Designing a nanobody against an HPt domain protein

The target is an HPt domain-containing protein from Bacteroidota.

Target sequence: MEHYKHINVELLNEVVDGSKELIRDLAEMFFNQAPIFSLQLDELNSKKDFVALGKLAHKIKGSVSTLGMDKIASKMKELETIAKQGLDQEKYPELIQYFKTTSKDAMVELNDLLKRL

Starting nanobody, numbered sequentially along the chain: QVQLVESGGSLVQPGGSLRLSCAASGRTSSLLAMGWFRQAPGKEREFVAAILLKSGYTNYADSAKGRFTLSRDNTKNTVYLQMNSLKPDDTAVYYCAAADTFSAKPTAEDFDYWGQGTQVTVSS

The predicted pose of the binder on its target:
């Protein structure tokens, strides 16, 4: 079983149950959505629309959790919680930057996983 | 904007079967998931089942496993919930929901679009 830094393959397998086609579909969805999520996170933070920022963090959390990206999911859960309350706003840029940087690294791992299918 | 229209809710006897339908219309090309939630009187809306539209992957709440089957017809932008072995505890308003993201452990917050609901009543 492959060992990745950002993808917990065991968690991903709980969702896909060995289906290579499902893995490809989930990966394609993430490749398309991650850059959009990055732009939306920046935009909502700059507009101080923190309720919407928290809702977006929730949706990102769900998407990355499905792909076994539990560390990214944990950071998005933190952002969801504090943004919905307007708390700890000084942390929002670093949580957003974490997503932007780490999602790119996760996509590299996801591409490698797809090559091994 | 997406509109969801449920149909098929009815009064049935315990042990009976019922099939719910939900047709999506509008800007449906962005939809990745559709599903069903239900709300009994005095209770919070709870997850029943969801399907990833492209692949047909389905996820069920424990209360639905083995009795309910969710399917889709992408040519009609429609999902179906086949409910068998119905119990009085299944009595609720059933809501169709749709989202432009997918989660393997869905909550109501994951869904952006909702139908108006269809009443299912299981009573002798």
């Amino acid at each position: 079983m492959e060992h990745y830094k950002h993808i917990n393959v065991e968690l991903l397998n709980e969702v896909v149950d060995g289906s290579k086609e499902l893995i490809r579909d989930l990966a394609e969805m993430f490749f398309n959505q991650a850059p959009i999520f990055s732009l939306q996170l920046d935009e909502l933070n700059s507009k101080k629309d923190f309720v919407a920022l928290g809702k977006l963090a929730h949706k990102i959390k769900g998407s990355v959790s499905t792909l076994g990206m539990d560390k990214i999911a944990s950071k998005m859960k933190e952002l969801e919680t504090i943004a919905k309350q307007g708390l700890d706003q000084e942390k929002y840029p670093e949580l957003i930057q974490y997503f932007k940087t780490t999602s790119k690294d996760a996509m590299v791992e996801l591409n490698d996983l797809l090559k091994r299918l | 904007q997406v509109q969801l229209v449920e149909s098929g809710g009815s009064l049935v006897q315990p042990g009976g079967s019922l099939r719910l339908s939900c047709a999506a219309s509008g800007r449906t090309s962005s939809l990745l998931a559709m599903g069903w939630f239900r709300q009994a009187p005095g209770k919070e809306r709870e997850f029943v089942a969801a399907i990833l539209l492209k692949s047909g992957y389905t996820n069920y709440a424990d209360s639905a496993k083995g009795r309910f089957t969710l399917s889709r017809d992408n040519t009609k932008n429609t999902v179906y919930l086949q409910m068998n072995s119905l119990k009085p505890d299944d009595t609720a308003v059933y809501y169709c929901a749709a989202a432009d993201t997918f989660s393997a452990k869905p909550t109501a917050e994951d869904f952006d679009y909702w139908g108006q609901g269809t009443q299912v009543t299981v009573s002798s």

All structures and changes in binding described here are computed predictions, not measurements.

Q: In the nanobody's CDR3 loop, T101 rests against target F37 and K59, and F102 against target L26 and T66. What happens with T101E and F102E together?

A: The design is a far poorer predicted binder than the start, which remains the current lead. It cannot be placed reliably on the target. Burying negative charges against a largely nonpolar surface is probably costly, though the effects of the two replacements cannot be separated.

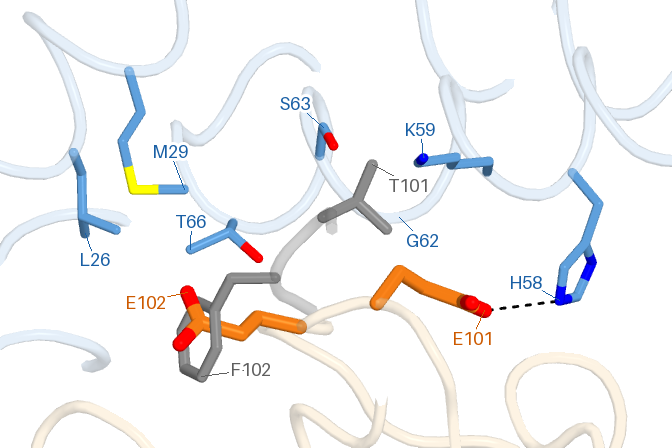
T101E and F102E, with old side chains in gray, new ones in orange and target residues, including L26, K59 and T66, in blue. Dashes in these pictures mark polar contacts in a single prediction; the description keeps to bonds found in a majority of the models.

Q: Binder K54, in CDR2, lies against target D25 and forms salt bridges with D25 and E28. What does K54Y do?

A: It is predicted to improve binding, and this design becomes the current lead. The tyrosine loses the salt bridges and only grazes D25. Elsewhere, binder L32, S55 and F102 gain contacts with target Q33, D25 and F30, respectively, while binder L52 leaves target M29. The benefit may come from this resettling, since the tyrosine's own contacts do not explain it.

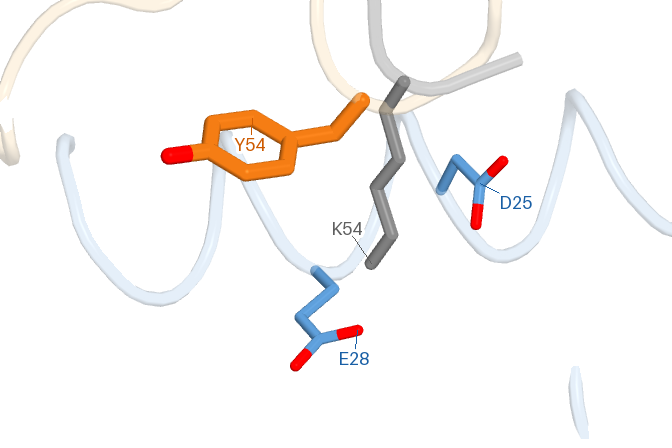
K54Y beside target D25 and E28.

Q: Binder Y54 just brushes target D25, and A33 in CDR1 has no consistent contact with the target. How do A33L and Y54R fare together?

A: The pair is computed to be favorable, and both are carried into the current lead. R54 restores the salt bridges to target D25 and E28 and lies along D25 and M29, while L33 still makes no lasting contact. A long, positive side chain plausibly suits this acidic patch, but L33 could also help by shaping the nanobody.

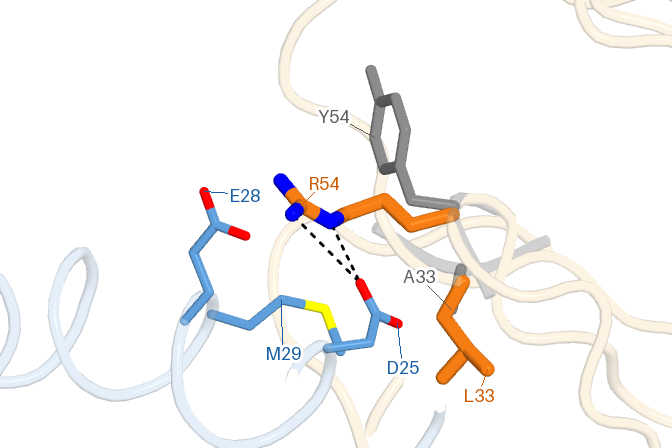
Y54R and A33L, shown with target D25, E28 and M29.

Q: Binder D112, in CDR3, forms a salt bridge with target K59. What is the effect of D112I?

A: It is predicted to impair binding severely and is dropped. I112 finds no stable partner. Binder T101 gains a hydrogen bond to target S63 but loses F37, while binder S103 and T107 lose target G62 and H58, respectively. The charge pair probably helps secure the loop.

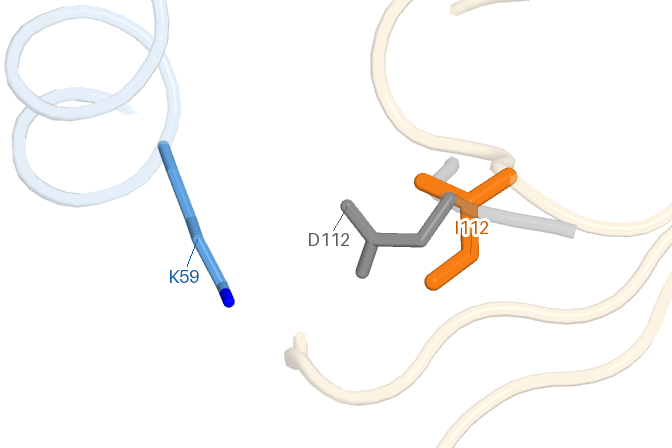
D112I near target K59.

Q: Binder T101 sits against target F37 and K59. How does T101I compare?

A: This is a poorer predicted binder, so threonine stays. Isoleucine touches the same residues, leaving no obvious explanation in the contacts. Its extra bulk or lack of a hydroxyl may suit the site less well.

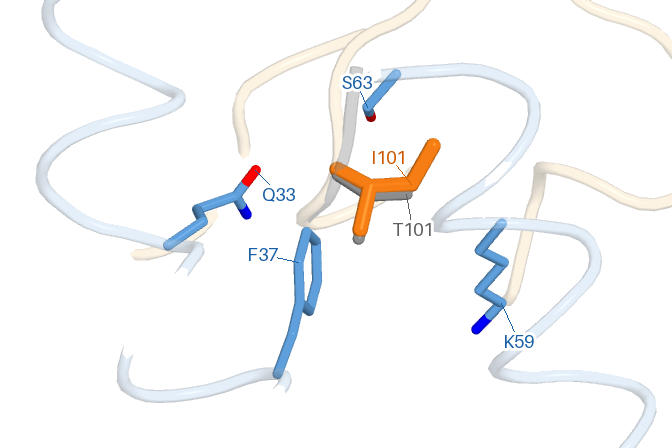
T101I among target Q33, F37, K59 and S63.

Q: Binder S103, in CDR3, lies over target G62. What comes of S103T?

A: Predicted binding is about the same, and the current lead keeps serine. Threonine preserves the contact with G62. Glycine leaves an open spot on a helix surface, which seems to allow room for the added methyl group without rewarding it.

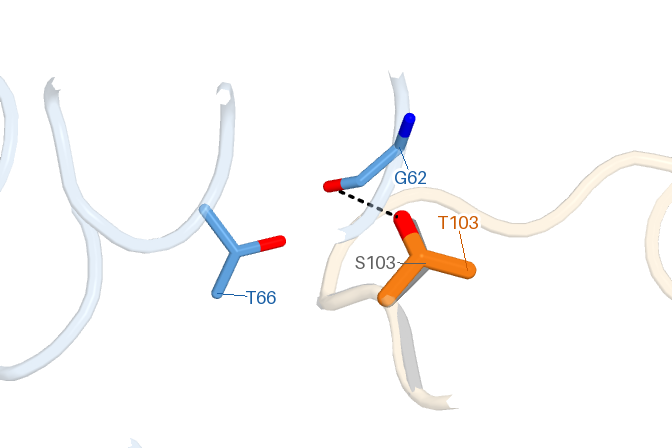
S103T beside target G62 and T66.

Q: Binder L32, in CDR1, touches target M29. Binder F102 now nestles among target L26, M29, F30, S63, T66 and L67, with a backbone hydrogen bond to S63. What about L32I with F102Q?

A: The combination is computed to be strongly unfavorable and is set aside. Q102 hydrogen bonds to target S63 and the backbone of L26, but loses F30, T66 and L67. I32 only skims target M29 and Q33, and binder R54, S103 and A104 also lose interactions. The new polar bonds probably cannot make up for the ring's nonpolar contacts, although L32I may share the blame.

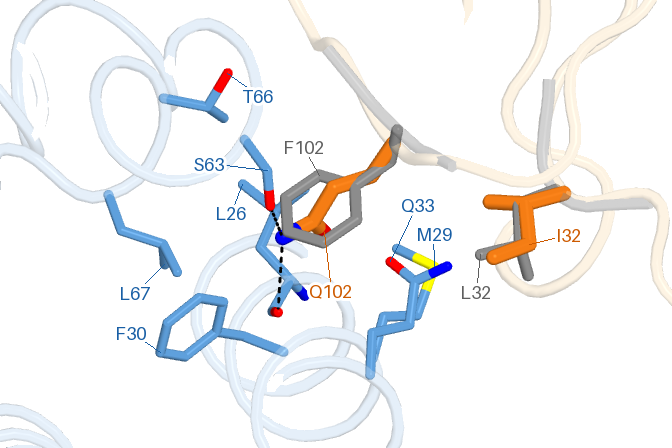
F102Q and L32I with target residues including L26, M29, F30, Q33 and S63.

Q: Back at binder S103, whose contact is target G62, what does S103R do?

A: It is predicted to impair binding and is not kept. Arginine still reaches G62 but brings its positive charge close to target K61. Binder A104 loses its close fit with target V15 and T66, and binder T107 its hydrogen bond to H58. Repulsion and bulk may both be nudging the loop aside.

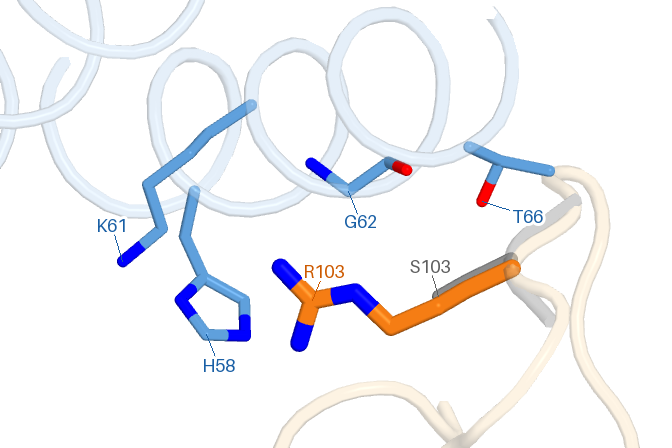
S103R with target H58, K61, G62 and T66.

Q: Binder D112 pairs with the positive charge of target K59. How does D112Y fare?

A: The result is a much poorer predicted binder, and aspartate stays. Tyrosine leans against K59, but the salt bridge is gone, as are the contacts of binder S103 and T107 with target G62 and H58. Touching the lysine appears to be no substitute for balancing its charge.

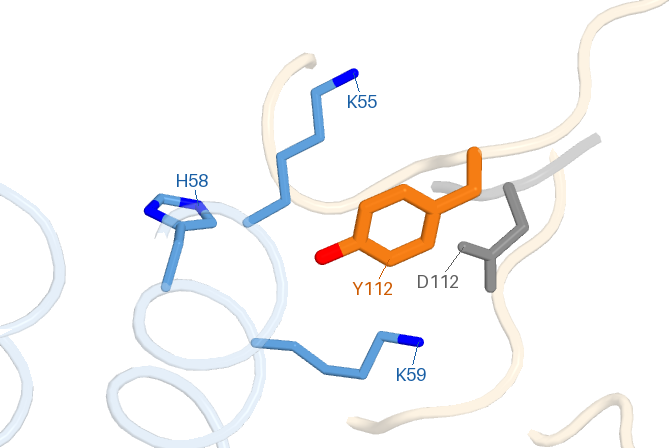
D112Y near target K55, H58 and K59.

Q: Binder A104, in CDR3, fits against target V15 and T66, and its backbone hydrogen bonds to T66. What follows from A104K?

A: It is computed to be highly unfavorable, leaving the current lead unchanged. Lysine still touches V15 and hydrogen bonds to its backbone, but loses T66 entirely. The salt bridge from binder R54 to target D25 also disappears, along with the binder's S103 and T107 contacts. A small side chain likely lets the loop come close enough to bond with T66.

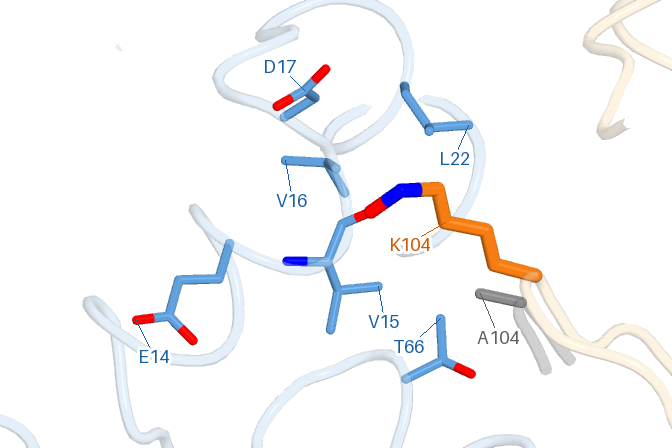
A104K with target residues including V15, L22 and T66.

Q: The ring of binder F102 occupies the hollow lined by target L26, M29, F30 and L67. What happens with F102L?

A: This replacement is predicted to impair binding greatly and is discarded. No dependable bound arrangement emerges, so there are no new contacts to read. Leucine is also hydrophobic, which suggests that the size and flat shape of phenylalanine matter too.

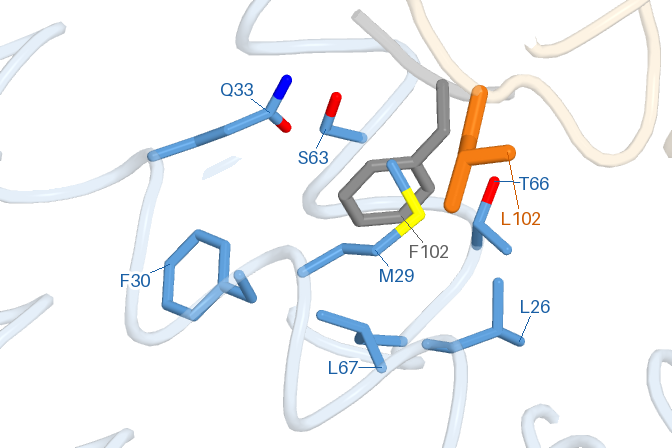
F102L with target residues including L26, M29, F30 and L67.

Q: Binder T101 contacts both F37 and K59 on the target. What is the effect of T101Q?

A: The design is a far poorer predicted binder and goes no further. Glutamine keeps K59 but loses F37. Binder F102 and A104 lose their backbone hydrogen bonds to target S63 and T66, and binder S103 leaves G62. Taken with T101I, this suggests that compact threonine fits a space where larger side chains sit awkwardly.

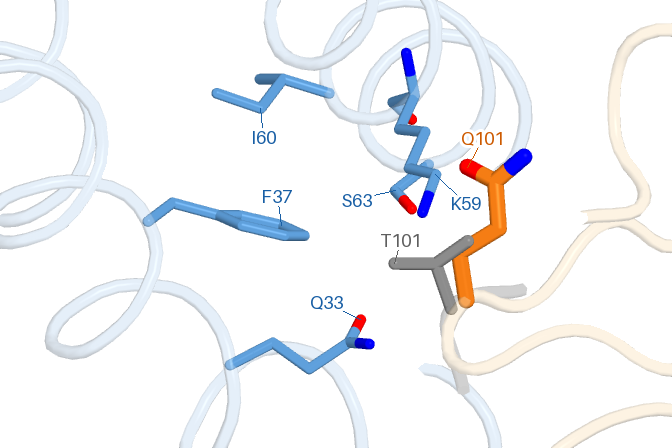
T101Q among target Q33, F37, K59, I60 and S63.

Q: Binder R54 forms salt bridges to target D25 and E28 and touches M29. Binder E109, in CDR3, meets target H58 and pairs with K84, close to the like-charged E80. How do R54G and E109S do together?

A: They are computed to be very unfavorable, and neither is retained. G54 makes only glancing contact with D25, while S109 keeps H58 but loses K84. Losing salt bridges at both sites probably outweighs any relief from repulsion by E80, though each replacement's share is unknown.

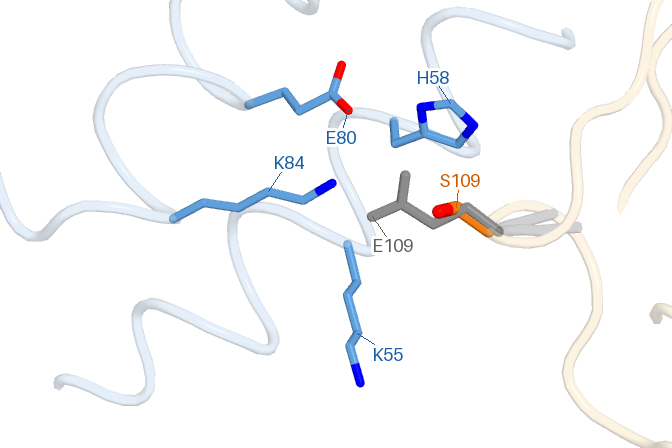
E109S with target K55, H58, E80 and K84.

Q: Binder F102 reaches target F30 and L67 as well as L26, M29, S63 and T66. What does adding a hydroxyl through F102Y do?

A: It is predicted to impair binding sharply, so phenylalanine remains. Tyrosine keeps the backbone bond to S63 and adds a hydrogen bond to that residue's backbone, but no longer touches F30 or L67. Binder L52 gains target M29, and binder T107 loses H58. The hydroxyl's need for a polar partner may draw the ring away from the nonpolar part of the hollow.

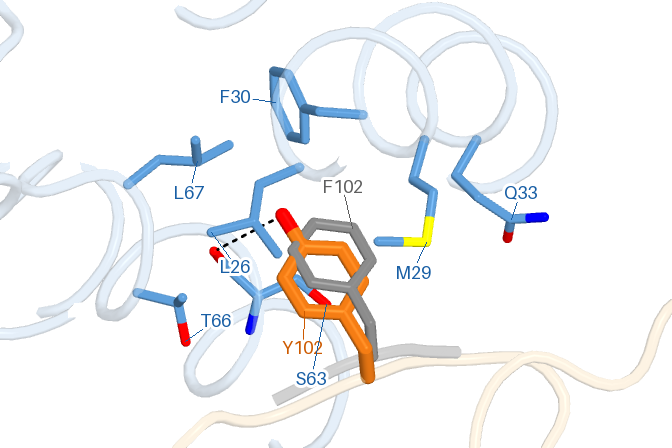
F102Y with target residues including F30, S63, T66 and L67.

Q: Binder D112 is the salt bridge partner of target K59. What if D112G removes its side chain?

A: This gives a much poorer predicted binder, and the current lead stands. Glycine has no persistent contact with the target, and no other contacts change. With isoleucine, tyrosine and glycine all faring badly here, the missing negative charge is the simplest shared explanation.

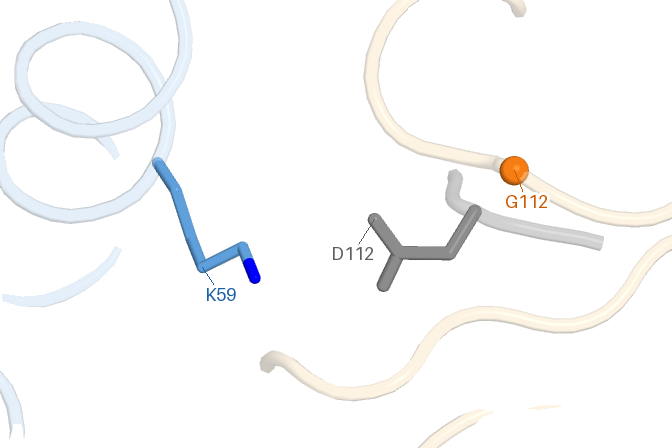
D112G near target K59.

Q: Binder T107, in CDR3, hydrogen bonds to target H58. How does T107D fare?

A: The design is a better predicted binder and becomes the current lead. Aspartate also hydrogen bonds to H58, so the contacts alone do not account for the gain. A charged carboxylate may be a better partner for histidine than a hydroxyl, especially near the positive target K59.

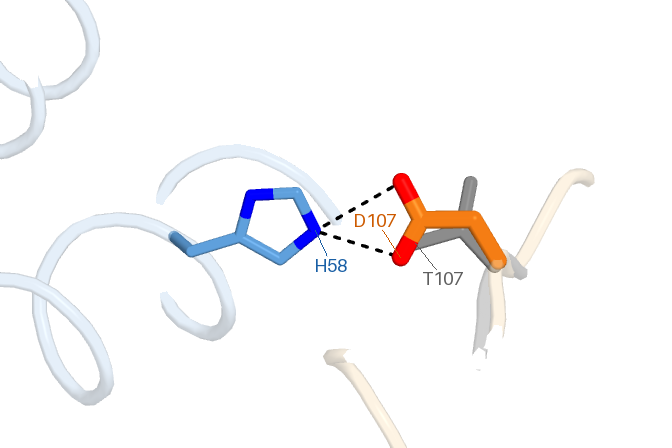
T107D beside target H58.

The best design overall carries A33L, K54R and T107D. It is a far better predicted binder than the start, and its interface is modelled with confidence.

Final sequence: QVQLVESGGSLVQPGGSLRLSCAASGRTSSLLLMGWFRQAPGKEREFVAAILLRSGYTNYADSAKGRFTLSRDNTKNTVYLQMNSLKPDDTAVYYCAAADTFSAKPDAEDFDYWGQGTQVTVSS

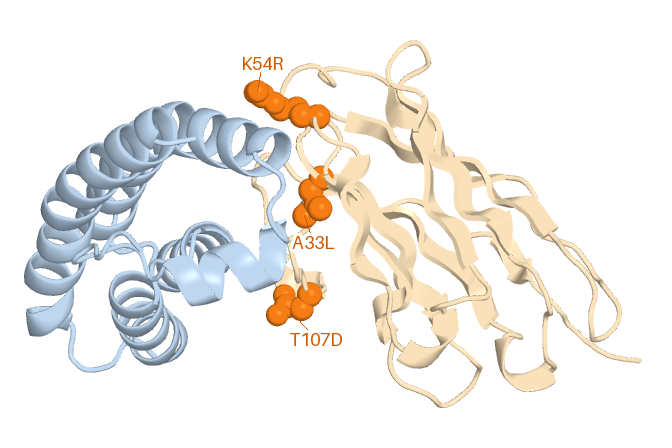
The final complex, with the target in pale blue, the nanobody in pale orange and side chains that differ from the start as orange spheres.

The predictions favor a binder whose CDR3 fits closely against the target's helices. At its center is phenylalanine at 102, among target L26, M29, F30 and L67. Compact residues flank it: threonine at 101 against target F37 and K59, serine or threonine at 103 over G62, and alanine at 104 beside V15 and T66.

Around that core, the predictions favor complementary charge, with aspartate at binder 112 for target K59 and at 107 for H58. Arginine at 54, facing target D25 and E28, and glutamate at 109, facing K84, fit the pattern, although their support comes only from paired replacements, and tyrosine outdoes lysine at 54 without any salt bridge. The changes to avoid, by these predictions, are replacing F102 even with a close relative, enlarging T101, placing long positive side chains at 103 or 104, and giving up the acid at 112.